# Fitting a minibinder to an Aquimarina DUF4348 protein

An isoleucine near the target's C terminus offered a hydrophobic resting place to both of the first two strands of a 76-residue minibinder. The wider site, on a DUF4348 domain-containing protein from Aquimarina, included an exposed strand edge, a tyrosine-rich helical patch and loops bearing acidic side chains.

Target sequence: MKIKKITTIFLLVTILYSCVKLKKEDQSSLVENGIEKTWEIFLTIVQEKDKAAFKEVSSKTIRCYLCLENTLAEQKELDAKRESDPDWYNQLYDKDIYIPIDRFINEDFDLIFNPEFVSILKEKKTIFYKNDNEEVELYEVLVTTTEPSAEHEGGQHSFQFIKKKGEWKLREIGTIP

Starting binder: MEVLAASTSYEKDGRRILLRILNYKPAGGDEITKVRVYDPRFPRFRVEADFEAYREDDKDYLVVYYDGRRFKFQLL

Predicted complex (target, then binder):
Amino acid sequence: MKIKKITTIFLLVTILYSCVKLKKEDQSSLVENGIEKTWEIFLTIVQEKDKAAFKEVSSKTIRCYLCLENTLAEQKELDAKRESDPDWYNQLYDKDIYIPIDRFINEDFDLIFNPEFVSILKEKKTIFYKNDNEEVELYEVLVTTTEPSAEHEGGQHSFQFIKKKGEWKLREIGTIP
Amino acid sequence: MEVLAASTSYEKDGRRILLRILNYKPAGGDEITKVRVYDPRFPRFRVEADFEAYREDDKDYLVVYYDGRRFKFQLL
């Protein structure tokens, strides 16, 4: 009786350990994917409006570099600040453009990642590059959201990701020009 | 003309400077012909910058020279 019980428990533990090990190795392999696979996963997250997953793949703050359209009044106020306030740069680029992730999810996520915009992100020309200028691995995703023409050089949205130890975090959403 | 942009930053005088680097490519062409740097410290200007675009070990690189600094990107 004791020998059969010990043998049974040992076999169950071994089987469970093997299953857990295999699952972890598969997940680790997926987590180590490059920026292109990370982008595909990100697009699925925003298309499904999975805000919990979005928070998980984002930094504690999102740097919004013109990521939301200013009203005419807001743009005039910004322009006036740039010309008259000697501290305008620090106030804007050290504070105002950093949005806490919970606030972004509650107030900005649905405005930015509406179904029409997500469709544009999935369908338009996308370029990837690695930024070698910082201590962390930085990757940029550029989506041509406004096509160039004879009258307009076009417009892009940029999504900047930090990679640390196989973990990807969205740090910035911006527009260009 | 196609505009391709990169964002980067550097430290100067205790301040983080956020830059936009604008790369210009002719429609249907493969080569970058112009680079401009947008420095938001200076309203509404872009400075044409010296650059090198090259391929090494089957990887495409862009190096931009601005404010006495060298900014390197790998185009994927």

Initially, binder Ala5 and Arg20 lay against that isoleucine, Ile176. Binder Arg72's starting counterpart aside, the main-chain pairing ran from binder positions 72, 74 and 76 to target Asp132, Lys130 and Phe128, while binder Leu18, Pro40 and Arg41 met the helical patch. All structures were modelled, and the binding effects estimated from them have not been tested experimentally. Each mutant was compared with the incumbent, the best design up to that point.

## 1. S7Y+S9T+L18P

Predicted affinity fell sharply with S7Y+S9T+L18P. In the binder's first strand, Ser7 and Ser9 had hydrogen-bonded to target Asn131 and Glu134, while Leu18 in the second leaned on target Arg63 and Tyr93. The mutant could not be placed reliably, so the cause stayed open.

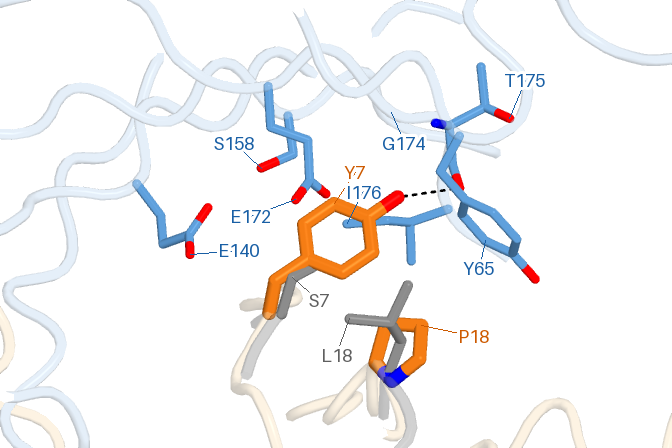
S7Y and L18P, with old side chains gray, new ones orange and target residues, including Tyr65, Glu140 and Ile176, blue. In every panel, a dashed line is a polar contact in that particular model; the text counts only contacts that most of the models share.

## 2. S7Y

S7Y alone weakened the modelled interaction. The tyrosine kept the backbone hydrogen bond to target Asn131 and reached target Tyr65, Glu140, Ser158 and Ile176. Those extra contacts did not explain a loss, though fitting a bulky ring among polar groups may have cost more than it returned.

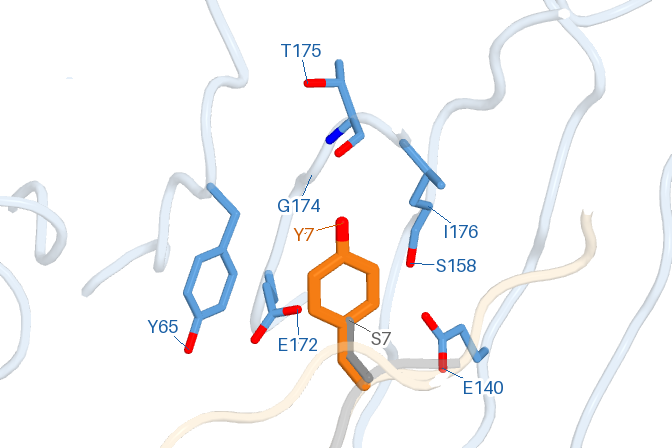
S7Y beside target Tyr65, Glu140, Ser158 and Ile176.

## 3. L4S+R20F+Y24N

The L4S+R20F+Y24N mutant was expected to be a weaker binder. Binder Leu4 had covered target Ile127, Arg20 had lain across target Tyr65 and Ile176, and Tyr24 had grazed target Glu153. Losing the leucine's hydrophobic contact plausibly contributed, but no dependable complex emerged to check this.

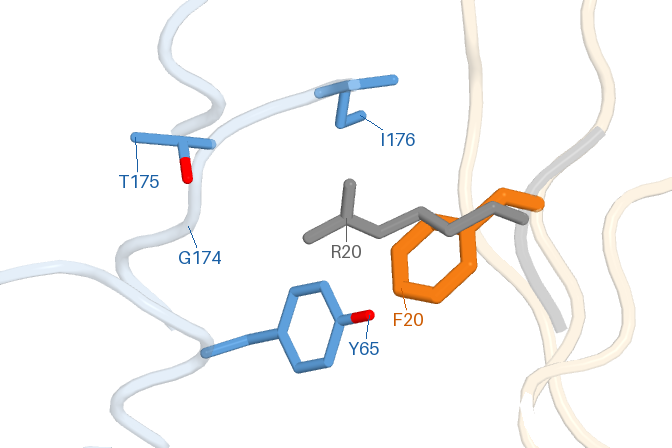
R20F with target Tyr65, Thr175 and Ile176.

## 4. R20E+Q74R+L76F

R20E+Q74R+L76F was predicted to be severely damaging. It reversed the binder's charge beside target Tyr65 and Ile176 and altered the segment paired with target Lys130 and Phe128. With the mutant's placement uncertain, neither effect could be singled out.

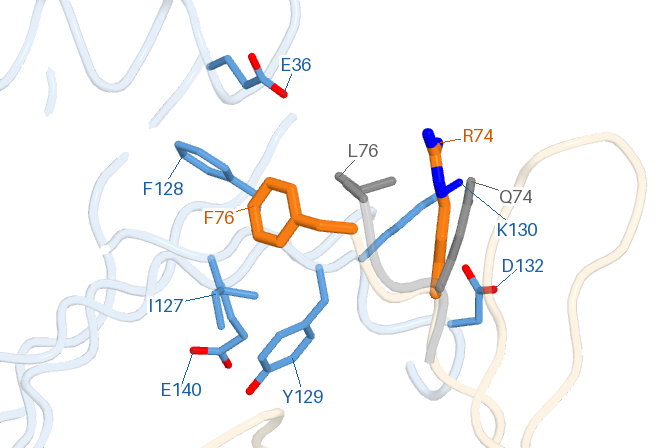
L76F and Q74R laid onto the earlier pose, near target Phe128, Tyr129 and Lys130.

## 5. R20S

R20S was predicted to be tolerated, with essentially no change. The serine only brushed target Tyr65 and Ile176, but binder Leu18 picked up Tyr65 and binder Ser7 hydrogen-bonded to target Glu172. Binder Arg16 also approached the like-charged target Arg63. Gains and losses apparently balanced, and the starting design remained the incumbent.

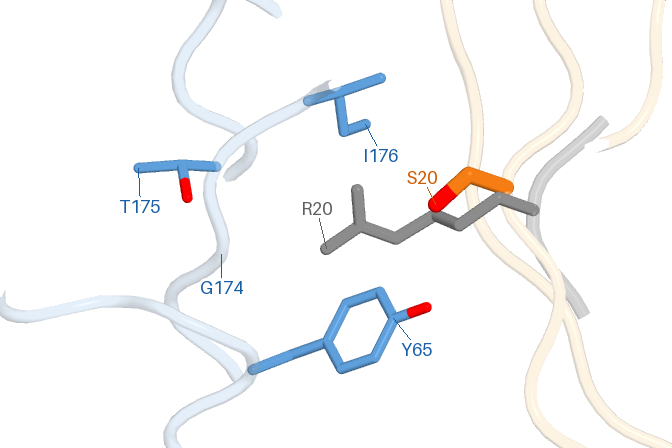
R20S alongside target Tyr65 and Ile176.

## 6. R15F+R20T+L76M

With R15F+R20T+L76M, predicted affinity was much lower. Binder Arg15 had scarcely reached target Asn90, whereas Leu76 had nestled among target Phe128, Tyr129 and Tyr139. Since binder position 20 had accepted serine, the flexible methionine was one suspect, but there was no trustworthy arrangement to inspect.

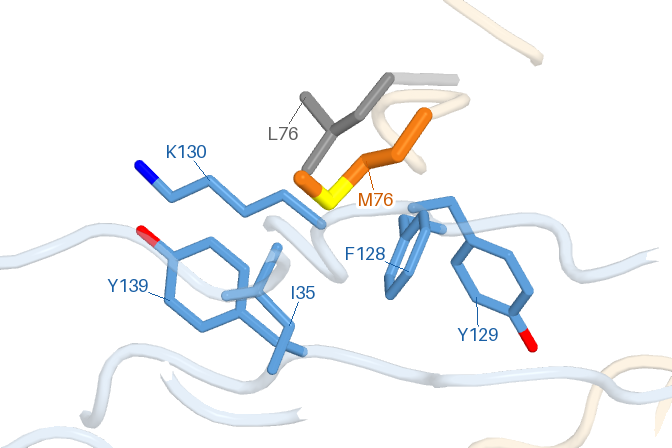
L76M superposed on the earlier pose, with target Phe128, Tyr129 and Tyr139.

## 7. V3I+A5S+K72E

Predicted affinity decreased with V3I+A5S+K72E. The substitutions enlarged the binder side chain next to target Glu153, put a hydroxyl where alanine had met target Ile176, and introduced an acid beside target Asp132. Charge repulsion was a reasonable guess, although the binding geometry was unresolved.

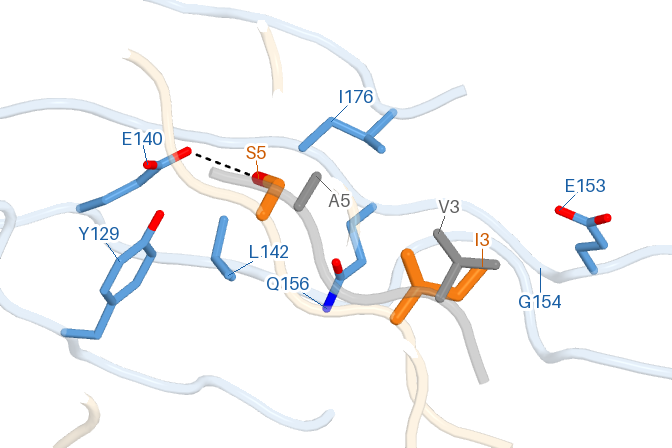
A5S and V3I with target Glu153, Gln156 and Ile176.

## 8. I17Y+L22F+R44Q

I17Y+L22F+R44Q made the modelled interaction far weaker. Binder Ile17 and Leu22, both in the second strand, had only skimmed target Tyr89 and Ile176, and binder Arg44 had no lasting partner. Such sparse contacts did not explain why the mutant failed to settle convincingly.

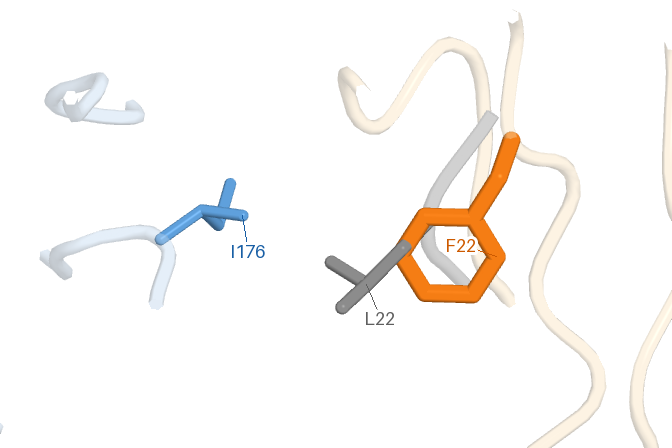
L22F next to target Ile176.

## 9. E2Y+A6F+R41F

E2Y+A6F+R41F made the modelled interaction stronger, and this mutant became the incumbent. Binder position 2 traded a salt bridge with target Lys125 for contact with target Glu153, Gln156 and Pro177, plus hydrogen bonds to the target backbone at Gly154 and Ile176. Binder Phe6 reached target Tyr129, where alanine had made no persistent contact, and Phe41 settled against target Leu92 and Tyr93 instead of Tyr89.

Elsewhere, binder Met1, Asp39 and Phe42 gained contacts, while Ser9 lost its bond to target Glu134. The new rings probably helped by covering nonpolar surface, but their individual contributions were not separated.

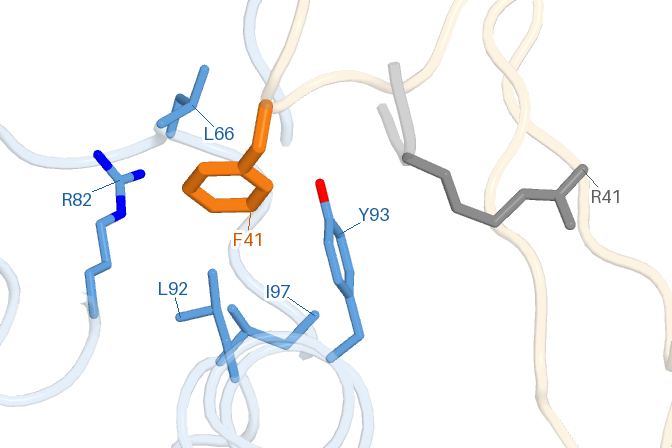
R41F with target Leu66, Leu92, Tyr93 and Ile97, the old binder laid onto the new pose.

## 10. S7Y

On the new incumbent, S7Y was predicted to be highly damaging. The backbone bond to target Asn131 survived, and the ring now rested against target Glu172. Crowding or partly burying that carboxylate could have been costly.

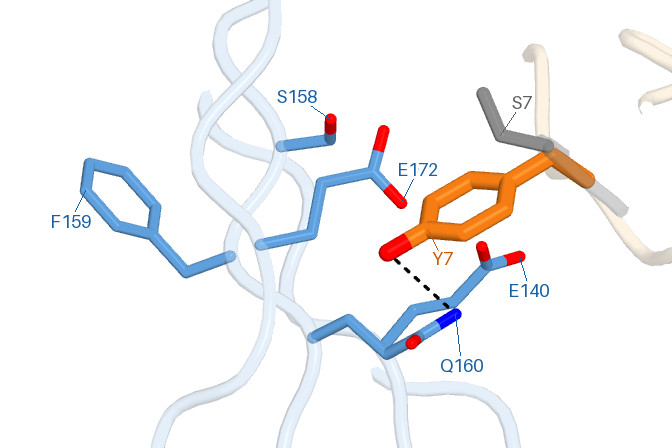
S7Y among target Glu140, Ser158, Gln160 and Glu172.

## 11. K72R

Predicted affinity increased with K72R, which was carried forward. In the binder's sixth strand, lysine had simply lain against target Asp132. Arginine formed a salt bridge with it while preserving the backbone bonds to target Asp132 and Asn133. Since the charge was unchanged, the guanidinium's reach and geometry probably made the difference.

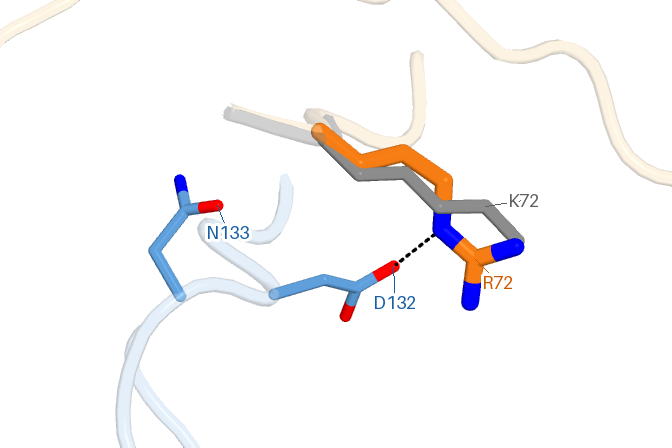
K72R with target Asp132 and Asn133, the old binder superposed on the new pose.

## 12. S7Y

Added after K72R, S7Y gave a much lower predicted affinity. Backbone bonds to target Tyr129 and Asn131 persisted, and the tyrosine contacted target Glu140, Ser158 and Ile176 and hydrogen-bonded to the Thr175 backbone. Additional contacts had again brought no benefit, suggesting that this partly polar space suited a small residue.

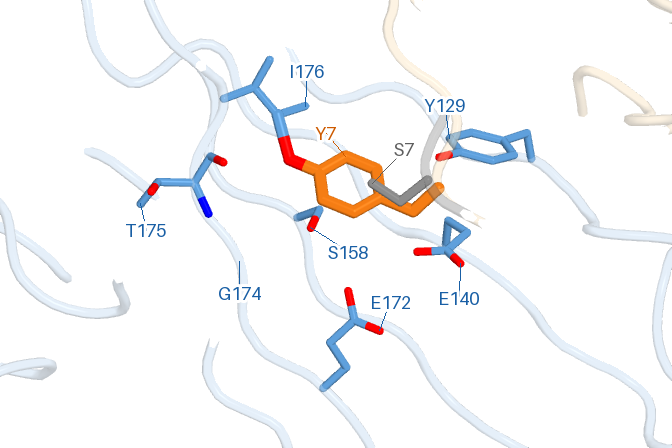
S7Y with target Glu140, Ser158, Thr175 and Ile176.

## 13. F6Y+I17A+R46G

A much weaker binder was expected from F6Y+I17A+R46G. It added a hydroxyl to the binder ring on target Tyr129, trimmed a side chain marginally near target Tyr93, and removed the arginine paired with target Glu153. That lost salt bridge may have mattered, but the complex was too uncertain to tell.

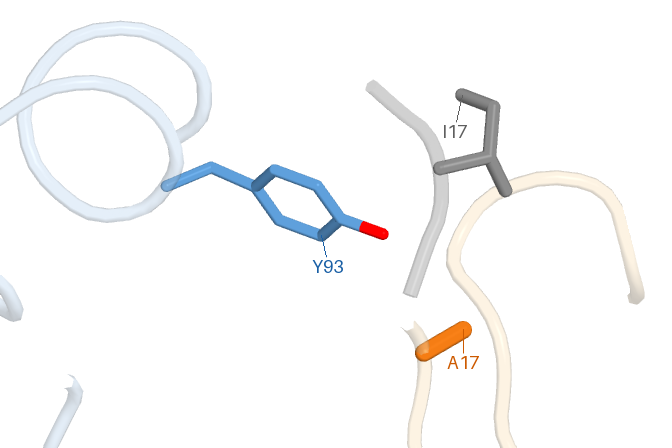
I17A laid onto the earlier pose beside target Tyr93.

## 14. A5I+S7V+R16F

A5I+S7V+R16F greatly decreased predicted affinity. Binder Ile5 still met target Ile176, Val7 kept its backbone bonds, and position 16 stayed peripheral. However, binder Tyr2 lost its hold on target Glu153, Gln156 and the Ile176 backbone. Branched side chains may have disturbed the seating of the first strand.

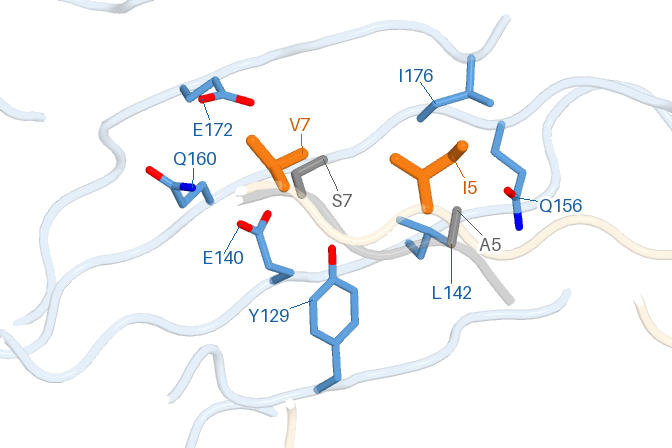
S7V and A5I with target Tyr129, Glu140, Glu172 and Ile176.

## 15. F42K+E52A+D60E

The modelled interaction became much weaker with F42K+E52A+D60E. Binder Lys42 gave up the phenylalanine's contacts with target Trp88 and Tyr89, while binder positions 52 and 60 had no stable target partner before or after. The binder shifted, and its Tyr2 left target Glu153, Gln156 and Ile176 for Pro148. That rearrangement may have mattered more than the local loss.

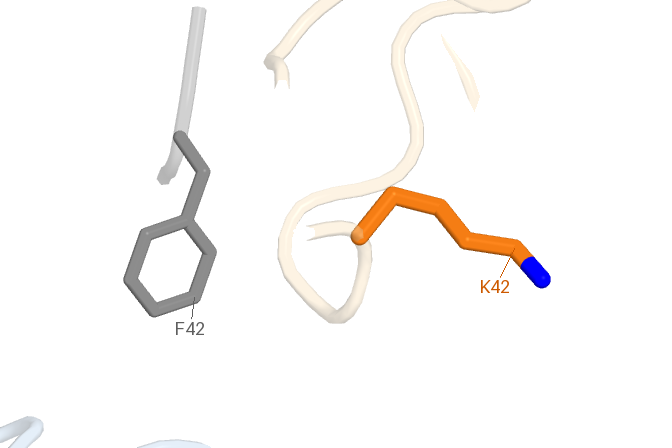
F42K with the old binder laid onto the new pose and no target residue near enough to draw.

## 16. L18P+A53L+L76D

For L18P+A53L+L76D, predicted affinity was far lower. Binder Leu18 had touched target Tyr65 and Tyr93, and Ala53 had no regular contact. Aspartate seemed a poor replacement for binder Leu76 among target Phe128, Tyr129 and Tyr139, though no credible binding mode was available to confirm it.

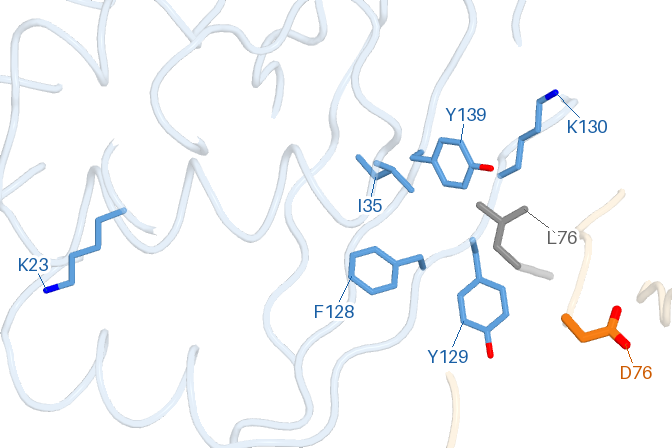
L76D with target Phe128, Tyr129 and Tyr139.

## 17. R20L+F41Y+F42D

R20L+F41Y+F42D was predicted to be very damaging. Binder Leu20 lost the arginine's contacts with target Tyr65 and Ile176, along with the salt bridge it had by then formed to target Glu172. Binder Tyr41 retained target Leu92 and Tyr93 but not Tyr89 or Ile97, and Asp42 disengaged. Several losses may have accumulated.

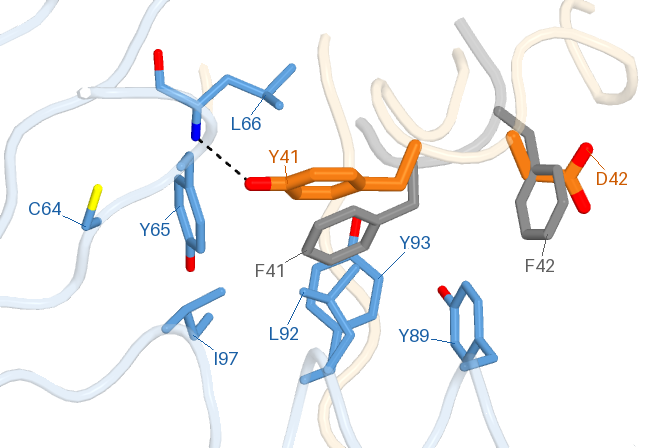
F41Y and F42D near target Tyr89, Leu92, Tyr93 and Ile97.

## 18. R15Q+L18P+F42E

R15Q+L18P+F42E was predicted to be advantageous and was retained. Binder Gln15 kept the hydrogen bond to target Asn90 and now lay against it rather than Tyr89. Pro18 preserved contact with target Tyr65 and Tyr93 but lost the backbone bond to the latter, while Glu42 released target Trp88 and Tyr89.

Binder Ser7 gained a hydrogen bond to target Glu172, and Tyr2 lost its bond to target Ile176. These exchanges did not clearly explain the gain, but showed that neither proline at 18 nor loss of the binder's Phe42 was necessarily harmful.

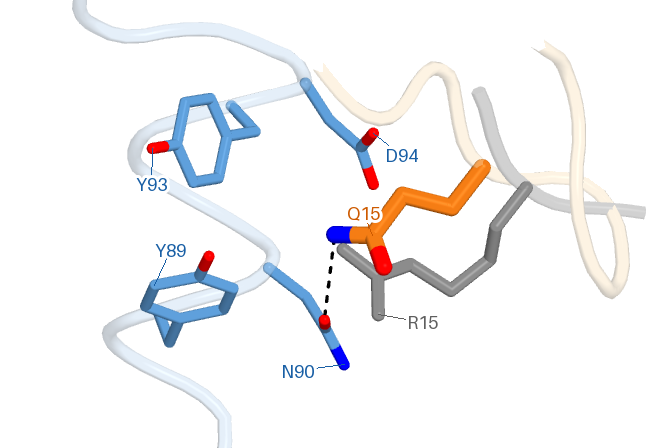
R15Q with target Tyr89, Asn90, Tyr93 and Asp94.

## The resulting design

The best design carried E2Y+A6F+R15Q+L18P+R41F+F42E+K72R. Its interface was confidently modelled, and its predicted affinity was far higher than that of the start.

Final binder: MYVLAFSTSYEKDGQRIPLRILNYKPAGGDEITKVRVYDPFEPRFRVEADFEAYREDDKDYLVVYYDGRRFRFQLL

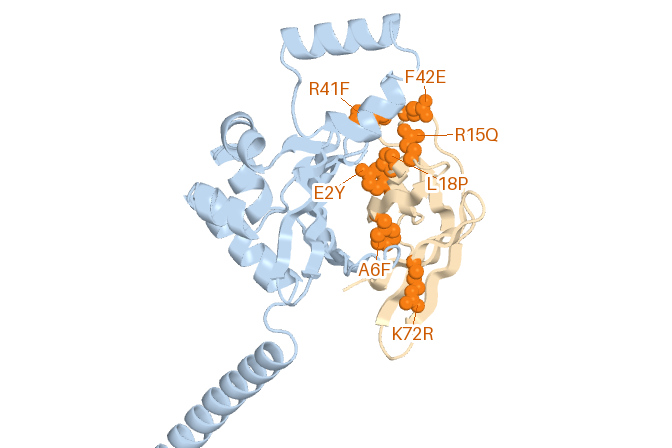
The final complex, with the target pale blue, the binder pale orange and side chains differing from the start as orange spheres.

## What this target wants

The predictions favored backbone hydrogen bonding along target Phe128 to Asn133, supplied by binder positions 7, 72, 74 and 76, with arginine at 72 to engage target Asp132. They also favored, as a group, binder Tyr2 against target Gln156 and Pro177, Phe6 against target Tyr129, and Phe41 on the helical patch around target Leu92 and Tyr93.

Hydrophobic Leu4, Ala5 and Leu76 and the salt-bridging Arg46 looked worth keeping in the binder, although they were changed only in combinations. Acids facing target Asp132 or the aromatic cluster around Phe128 were suspect on similarly indirect evidence. The clearest thing to avoid was bulk at binder position 7, where serine was predicted to outperform tyrosine in every background tried, despite the ring's additional contacts.